A phenylalanine on a helix of LSm6, the eukaryotic U6 snRNA-associated Sm-like protein, sat at the center of a hydrophobic patch beside an exposed strand edge. This was the site engaged by a 123-residue nanobody design.

Target sequence: MENGASDAKDPSGFLSEIIGAPVTVKLNSGVVYKGELQSVDGYMNIALEQTKEYVNGKLHRTYGDAFVRGNNVMYISADS

Starting nanobody: QLQLVETGGGLVKPGGSLRLSCVVSGFTVNDYTMAWVRQAPGKELEWVSSISSGGGSTYYEDSVKGRFTISTDNAKNTLYLQMSSLKPEDTAVYYCARFAFDKKYGRLGYDHWGQGTQVTVSS

A model of the two together, with the target as the first chain:
Amino acid sequence: MENGASDAKDPSGFLSEIIGAPVTVKLNSGVVYKGELQSVDGYMNIALEQTKEYVNGKLHRTYGDAFVRGNNVMYISADS
Amino acid sequence: QLQLVETGGGLVKPGGSLRLSCVVSGFTVNDYTMAWVRQAPGKELEWVSSISSGGGSTYYEDSVKGRFTISTDNAKNTLYLQMSSLKPEDTAVYYCARFAFDKKYGRLGYDHWGQGTQVTVSS
Repeated sequence: MENGASDAKDPSGFLSEIIGAPVTVKLNSGVVYKGELQSVDGYMNIALEQTKEYVNGKLHRTYGDAFVRGNNVMYISADS
Repeated sequence: QLQLVETGGGLVKPGGSLRLSCVVSGFTVNDYTMAWVRQAPGKELEWVSSISSGGGSTYYEDSVKGRFTISTDNAKNTLYLQMSSLKPEDTAVYYCARFAFDKKYGRLGYDHWGQGTQVTVSS
């Protein structure tokens, strides 16, 4: 983790540090994706690798590559 | 200390207009990306519109483009949603929300929400 930590106003340090890392993405629907973060853009459009989809806490589906529209994202967090 | 309070909802006929307000305290509205998110009865939360920090960029869900306008008034520390040409499918509880990095939980997303204001579009 770099010394340049993100703050509430400026997430760019967080986003740059989590590229290539395992992440959790929660959608407004309540669906949860876990995968390796491939890319994220300024609209919060998210590309994941080795992605697992969880519904109600249960694994529902496994993908290779997955794309998540930013407008559906409630949050993204690093798995650590 | 952080509060977001929505007002301005109500009953309106199709084709009508409403302006929703979200007065914030505990932070400066222009320092964060702010959003409106709605939930129709029996439906999931649906993102409606966002405005970037500083107010430079605005974004809209396709179904509301051209009818809704998001804005801020930094002097009043208030977020607005001007709604026009309202349709029955716009009926929902409308929430304002702050998009931020939450260092305590290590997550980026909507970290504070208002209580919502009801908009009902009906003839």

All structures and effects here came from computer prediction, with nothing measured. Residues are numbered sequentially along each chain, without an antibody numbering scheme.

That phenylalanine, the target's Phe14, shared its patch with Pro11, Leu15, Met44 and Ile76. The binder's CDR3 loop covered it, while CDR1, CDR2 and the framework touched its surroundings. Each mutant was built on the best design so far and compared with it.

## Tyr32Ile

With Tyr32Ile in CDR1, the binder's predicted affinity fell. Tyr32 had rested against the target's Ala8 and Lys9, which a shorter, branched isoleucine may have struggled to reach. The mutant had no reliable modelled position on the target, and Tyr32 stayed.

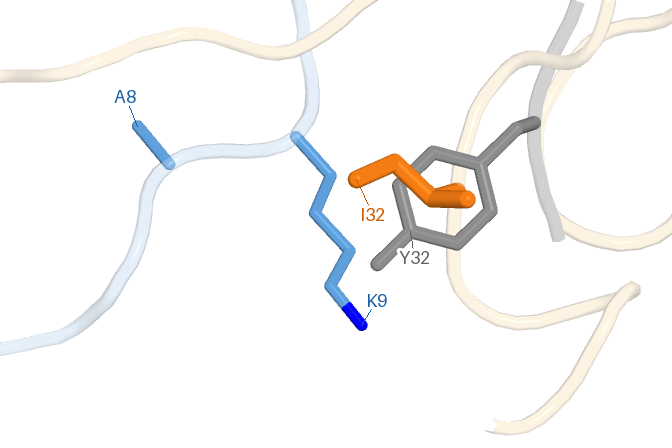
Tyr32Ile beside target Ala8 and Lys9, with the old side chain gray, the new one orange and target residues blue. Dashes in these pictures mark polar contacts in a single prediction; a bond that most other predictions lack is treated as absent in the text.

## Tyr59His + Leu108Arg

In the Tyr59His + Leu108Arg mutant, predicted recognition of the target was far poorer, and no convincing complex formed. CDR2's Tyr59 had touched target Tyr43, while CDR3's Leu108 had filled the hydrophobic patch. Burying arginine's charge there was probably costly, though the histidine may have contributed.

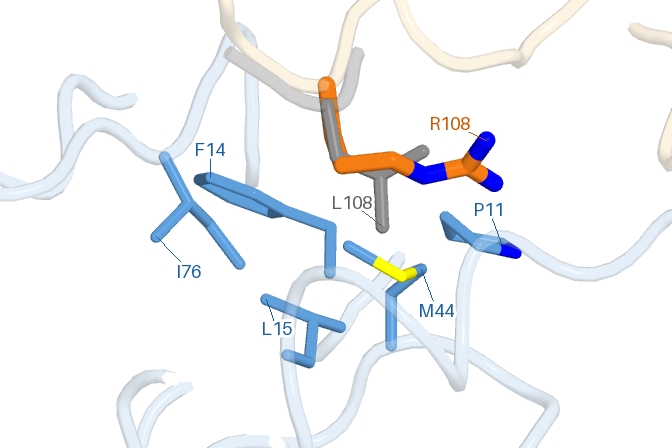
Leu108Arg among target Pro11, Phe14, Leu15, Met44 and Ile76.

## Tyr32Phe + Tyr110Ala

Tyr32Phe + Tyr110Ala left the nanobody a much weaker predicted binder, with its placement uncertain. Position 32 lost only a hydroxyl, but position 110 in CDR3 lost its whole ring. Tyr110 had lain against target Met74 and hydrogen-bonded to it backbone to backbone, a pairing the ring may have steadied.

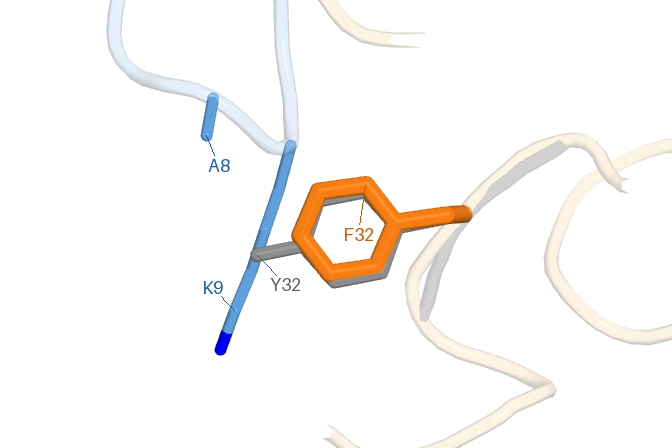
Tyr32Phe, laid onto the earlier design's pose, near target Ala8 and Lys9.

## Asp31Gly + Tyr110Phe

Swapping in Asp31Gly + Tyr110Phe weakened modelled binding greatly. Glycine removed the CDR1 carboxylate that had formed a salt bridge with target Lys9, and phenylalanine stripped the hydroxyl from the ring beside target Met74. With no dependable structure, the two losses could not be told apart.

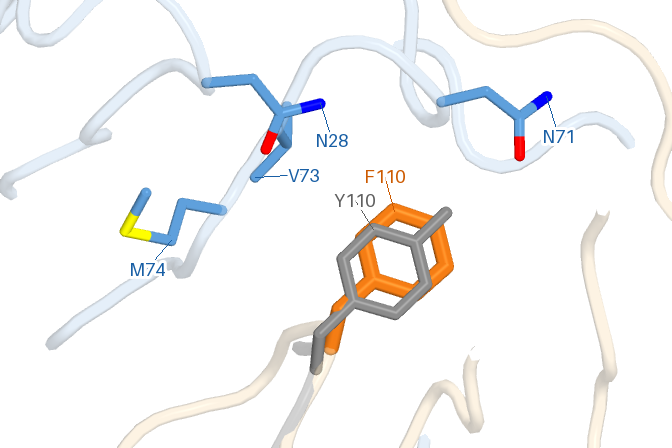
Tyr110Phe with target Asn28, Asn71, Val73 and Met74.

## Phe99Leu + Phe101Tyr

Phe99Leu + Phe101Tyr was a large predicted regression from the best design so far, still the starting sequence. In CDR3, Phe99 had leaned on target Met44, and Phe101 on Ser6, Asp7, Pro11 and Phe14. Less bulk at 99 or a polar hydroxyl at 101 could have upset that fit, but the complex was too uncertain to say.

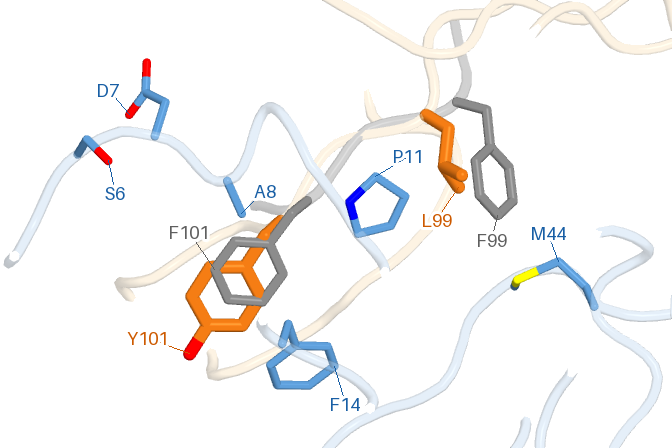
Phe99Leu and Phe101Tyr with target Ser6, Asp7, Ala8, Pro11, Phe14 and Met44.

## Phe101Leu

There was reason to expect stronger binding from Phe101Leu. The leucine kept only the ring's contact with target Phe14, and the backbone hydrogen bond to Ala8 disappeared. However, the binder's Gly106 gained a backbone hydrogen bond with target Ala78, so the smaller side chain may have let CDR3 settle along the strand. Leu101 was carried forward.

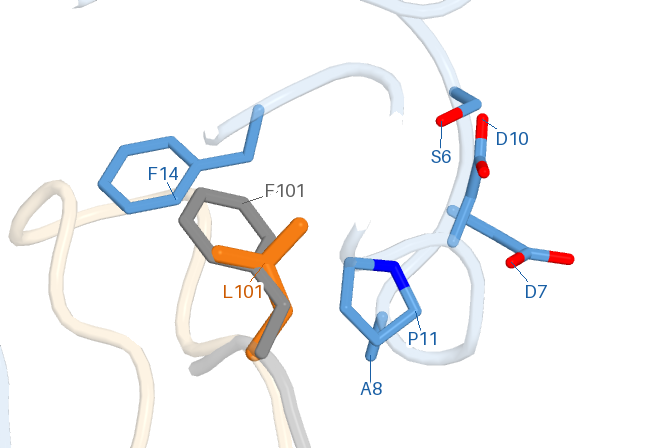
Phe101Leu near target Ser6, Asp7, Ala8, Pro11 and Phe14.

## Leu108Phe

When Leu108Phe modified the binder, computed affinity fell steeply. Leu108 had nestled among target Pro11, Phe14, Leu15 and Met44 while its backbone bonded to Ile76. Phenylalanine is also hydrophobic, so its flat ring perhaps fitted this version of the binder poorly, though there was no trustworthy pose to show how.

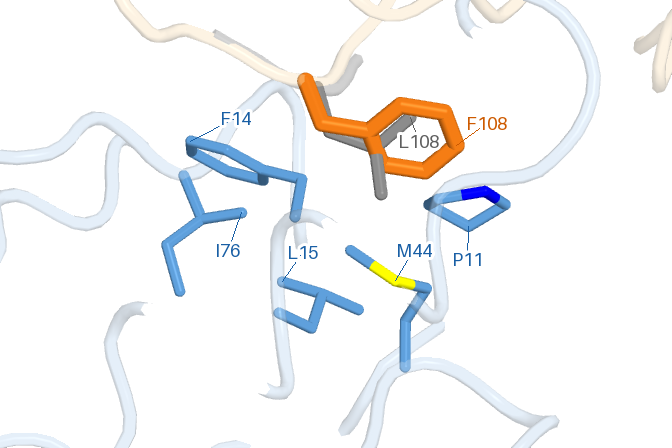
Leu108Phe facing target Pro11, Phe14, Leu15, Met44 and Ile76.

## Leu101Met + Gly106Trp

In the Leu101Met + Gly106Trp mutant, modelled recognition was poorer. Methionine reached target Asp7 as well as Phe14. Tryptophan kept the Ala78 bond, spread over Phe14, Ile18 and Ala78, and, like the binder's Tyr105, gained a hydrogen bond to target Ser77. The binder also shifted, so these additions may have come at the expense of overall fit.

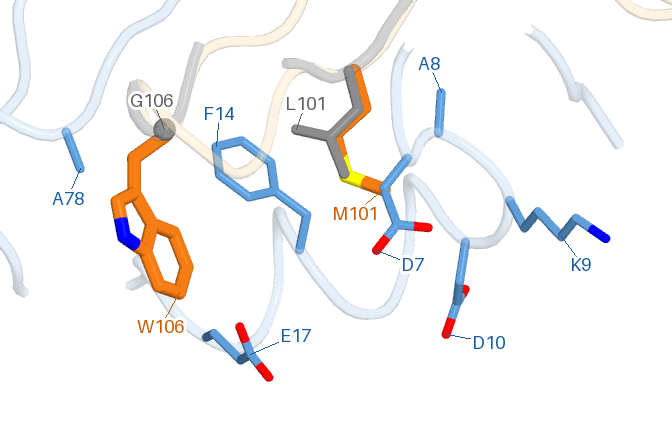
Leu101Met and Gly106Trp near target Asp7, Phe14, Glu17 and Ala78.

## Phe99Met + Arg107Glu

Phe99Met + Arg107Glu made a far weaker predicted binder that could not be placed reliably. Methionine replaced the ring against target Met44 with a flexible chain. CDR3's Arg107 had stretched along target Tyr75 and Ser77, and glutamate, shorter and oppositely charged, was plausibly a poorer partner for that aromatic surface.

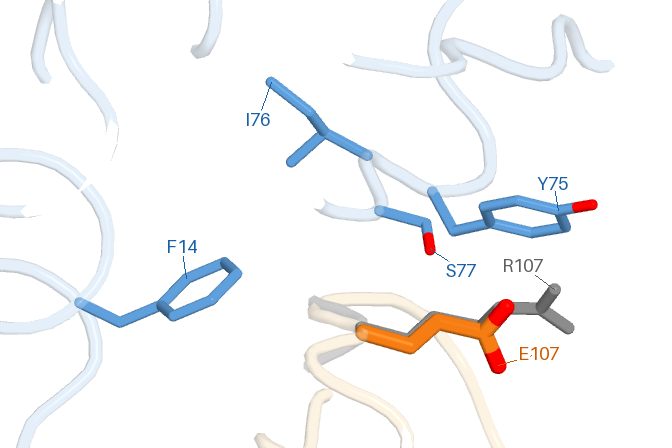
Arg107Glu beside target Phe14, Tyr75, Ile76 and Ser77.

## Gly106Val + Arg107Thr

Introducing Gly106Val + Arg107Thr cut predicted binding sharply and left the complex ill-defined. Both new residues branch close to the backbone, in the stretch that had followed target Tyr75 to Ala78. Valine may have constrained the loop, or threonine may have lacked arginine's reach.

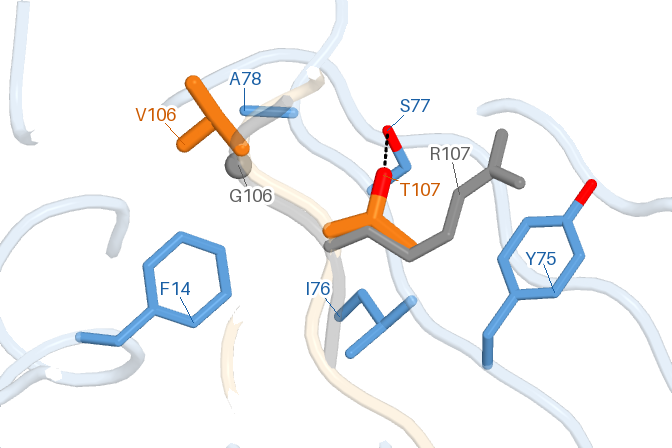
Gly106Val and Arg107Thr with target Phe14 and Tyr75 through Ala78.

## Leu101Phe + Arg107His

Leu101Phe + Arg107His fell far behind the best design so far in computed binding, with no credible pose. It undid the earlier favorable change beside target Phe14 and shortened the side chain lying along Tyr75 and Ser77. The reversal probably explained some of the loss, leaving histidine's share unknown.

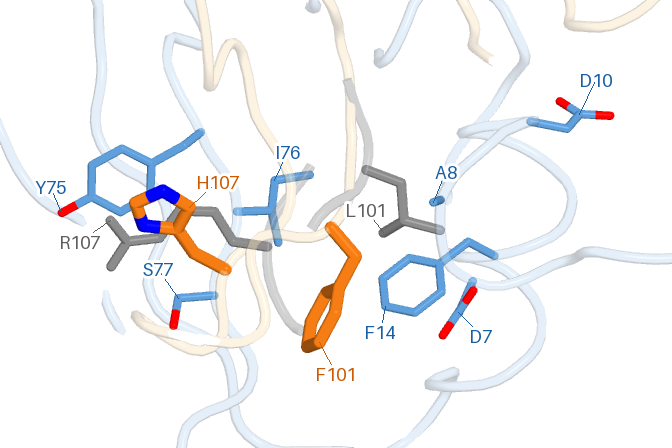
Leu101Phe and Arg107His near target Ala8, Phe14, Tyr75 and Ser77.

## Ser53Pro + Leu108Tyr

The prediction for Ser53Pro + Leu108Tyr pointed to stronger binding. Tyr108 retained target Pro11, Phe14, Met44 and the Ile76 backbone bond but lost Leu15, while the binder's Tyr32 regained target Ala8. Position 53 in CDR2 made no lasting target contact before or after.

The contacts did not readily explain why tyrosine was accepted where phenylalanine had not been. Its hydroxyl may have mattered, or proline may have helped by stiffening CDR2. Both substitutions were kept.

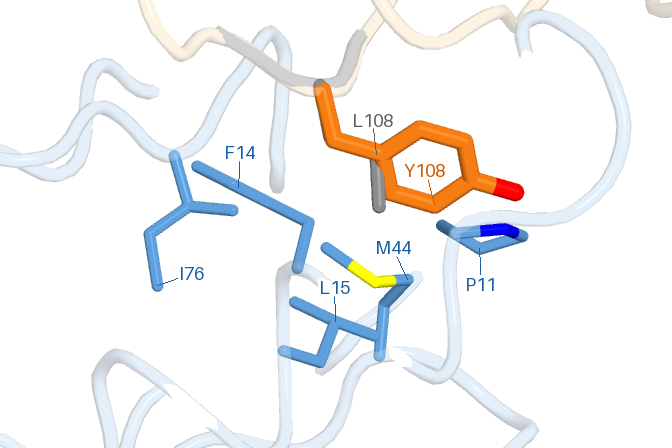
Leu108Tyr among target Pro11, Phe14, Leu15, Met44 and Ile76.

## Leu101Tyr + Tyr108Leu

With Leu101Tyr + Tyr108Leu, predicted affinity dropped heavily and the binding mode became unclear. Leu101 had by now been touching target Ala8 and Phe14, with its backbone bonded to Ala8. Leucine had served at 108 before, so suspicion fell on the bulky Tyr101, although it was never tested alone.

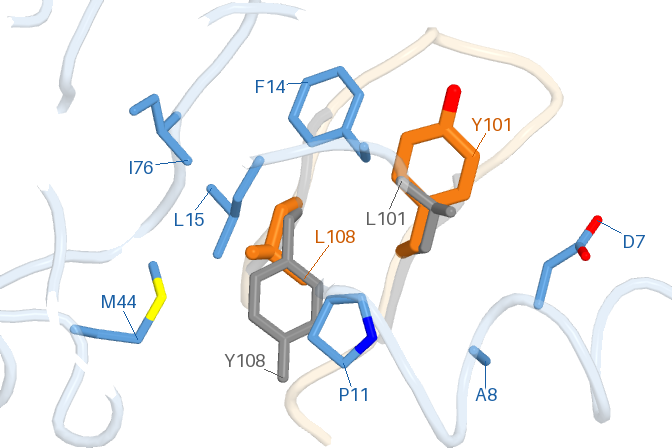
Leu101Tyr and Tyr108Leu with target Ala8, Pro11, Phe14, Leu15 and Met44.

## Tyr108Val

In the Tyr108Val mutant, computed recognition was much poorer. Valine kept the Ile76 backbone bond and touched target Pro11, Phe14 and Leu15, but no longer reached Met44. It was apparently too short to span the patch, and a new contact between the binder's Phe99 and target Pro11 did not compensate.

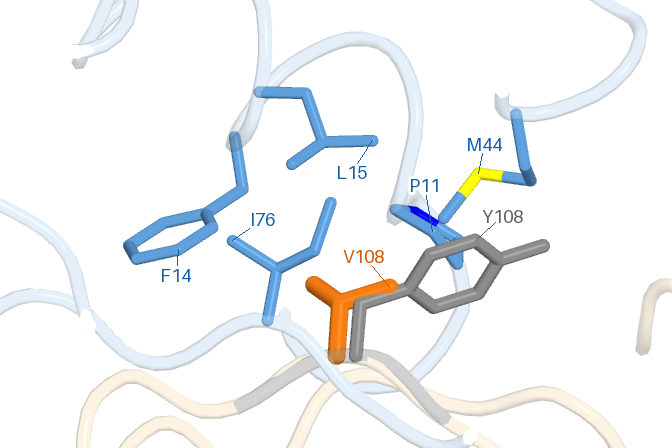
Tyr108Val facing target Pro11, Phe14, Leu15, Met44 and Ile76.

## Phe99Trp + Gly106Arg

Phe99Trp + Gly106Arg left the nanobody a stronger predicted binder. The larger ring at 99 extended from target Met44 to Val73 and Met74. Arg106 preserved the Ala78 backbone bond and lay against Phe14 and Ala78, while the binder's Tyr108 picked up target Leu15. Arginine's flexible stem and positive tip plausibly suited a hydrophobic rim near the target's acidic Glu17. Either change could have driven the gain, and both went forward.

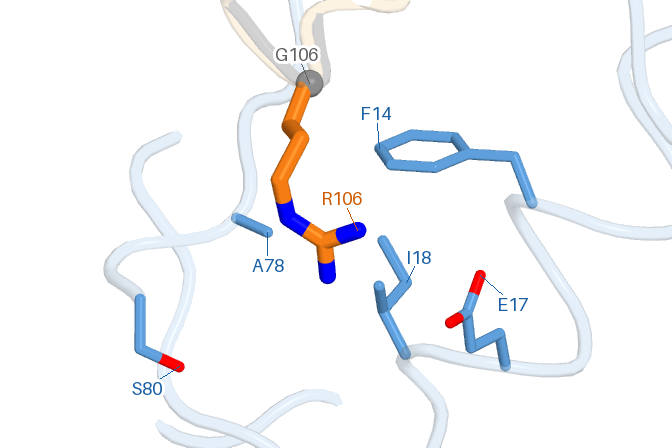
Gly106Arg beside target Phe14, Glu17, Ile18, Ala78 and Ser80.

## Arg106Phe + Tyr108Arg

Swapping in Arg106Phe + Tyr108Arg gave far weaker modelled binding and no well-defined complex. The pair moved a ring to the rim by target Ala78 and a charge into the center, among Pro11, Phe14, Leu15 and Met44. As with the earlier Arg108, buried charge was a likely but unisolated cause.

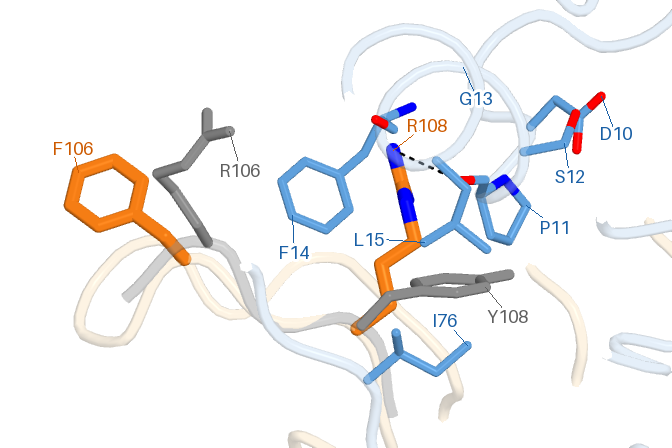
Arg106Phe and Tyr108Arg near target Pro11, Phe14, Leu15 and Ile76.

## Tyr32Phe + Leu101Val

Tyr32Phe + Leu101Val was predicted to bind about as well as the best design so far. Phe32 still met target Ala8 and Lys9, suggesting that the hydroxyl was dispensable. Val101 kept leucine's contacts and added target Pro11, while the binder's Trp99 and Arg106 lost touch with Met74 and Phe14, respectively. The pair was not adopted.

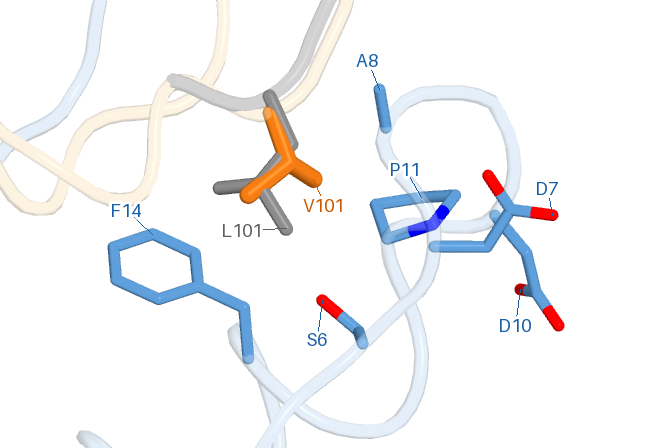
Leu101Val near target Asp7, Ala8, Pro11 and Phe14.

## Gly56Ser + Tyr108Leu

There was reason to expect that Gly56Ser + Tyr108Leu strengthened binding. Leucine met the same target residues as tyrosine and kept the Ile76 bond. Position 56 in CDR2 had no consistent target contact in either form, and the binder's Trp99 lost target Met74, so the contacts did not explain the gain. A snugger leucine or an indirect effect of serine was possible, and both were retained.

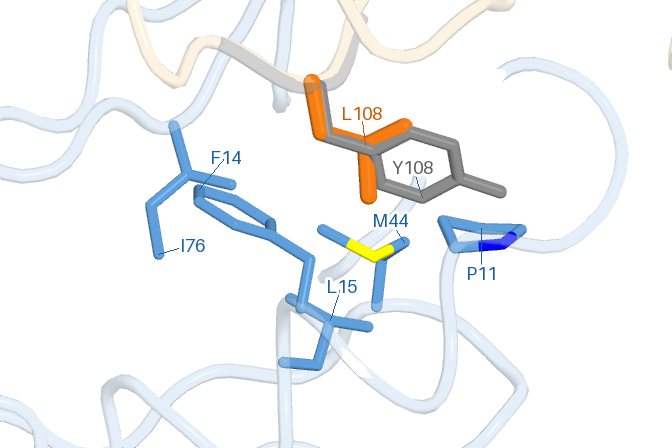
Tyr108Leu among target Pro11, Phe14, Leu15, Met44 and Ile76.

## Arg107Phe + Leu108Ile

Once Arg107Phe + Leu108Ile was introduced, predicted affinity fell a long way. Phe107 still touched target Tyr75 but lost arginine's hydrogen bond to it and the contact with Ser77. Ile108 met target Phe14 and Ile76 while giving up Pro11, Leu15 and Met44, perhaps because it branches closer to the backbone than leucine. Hydrogen bonds from the binder's Leu101 to target Ala8 and from Arg106 to target Ser80 also vanished, suggesting a disturbance across the loop.

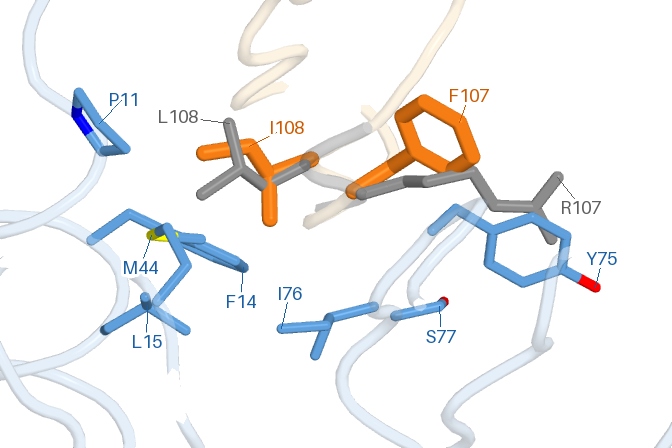
Arg107Phe and Leu108Ile with target Pro11, Phe14, Leu15, Met44 and Tyr75 through Ser77.

## The resulting design

The best design overall carried Ser53Pro + Gly56Ser + Phe99Trp + Phe101Leu + Gly106Arg. It had a confidently modelled interface and was predicted to bind far better than the start.

Final sequence: QLQLVETGGGLVKPGGSLRLSCVVSGFTVNDYTMAWVRQAPGKELEWVSSISPGGSSTYYEDSVKGRFTISTDNAKNTLYLQMSSLKPEDTAVYYCARWALDKKYRRLGYDHWGQGTQVTVSS

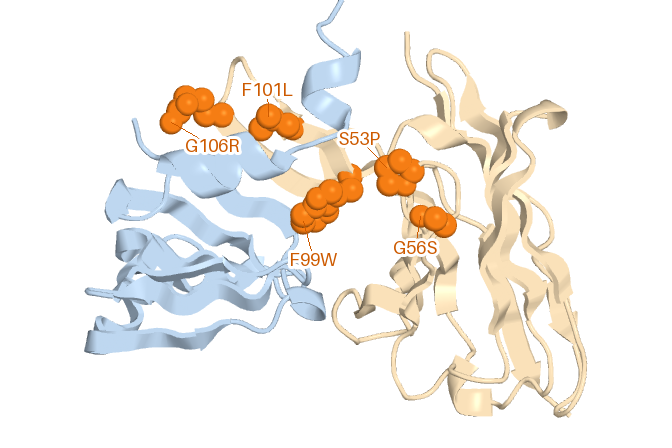
The whole final complex, with the target pale blue, the binder pale orange and side chains that differ from the start as orange spheres.

## What LSm6 wanted from a binder

The predictions favored a CDR3 that paired with the target's strand while covering the patch around Phe14. The backbones of binder positions 106, 108 and 110 bonded to target Ala78, Ile76 and Met74. At 108, the preferred side chain was uncharged and reached from target Pro11 to Met44: leucine, or tyrosine alongside Pro53. Valine and phenylalanine each did badly as single changes, as did arginine and isoleucine within pairs.

Around that anchor, the predictions favored a modest aliphatic residue at 101, an aromatic ring at 99, and arginines at 106 and 107. In the final model, Arg106 formed a salt bridge with target Glu17, and Arg107 hydrogen-bonded to target Tyr75. The binder's Asp31 and a ring at 32 held target Lys9, while any benefit from Pro53 or Ser56 was probably indirect.

The changes to avoid, on these predictions, were charge in the hydrophobic center, a ring at 101, and replacement of Arg107 or Tyr110. Every mutant lacking either of those last two residues fared far worse, though each also carried a second substitution.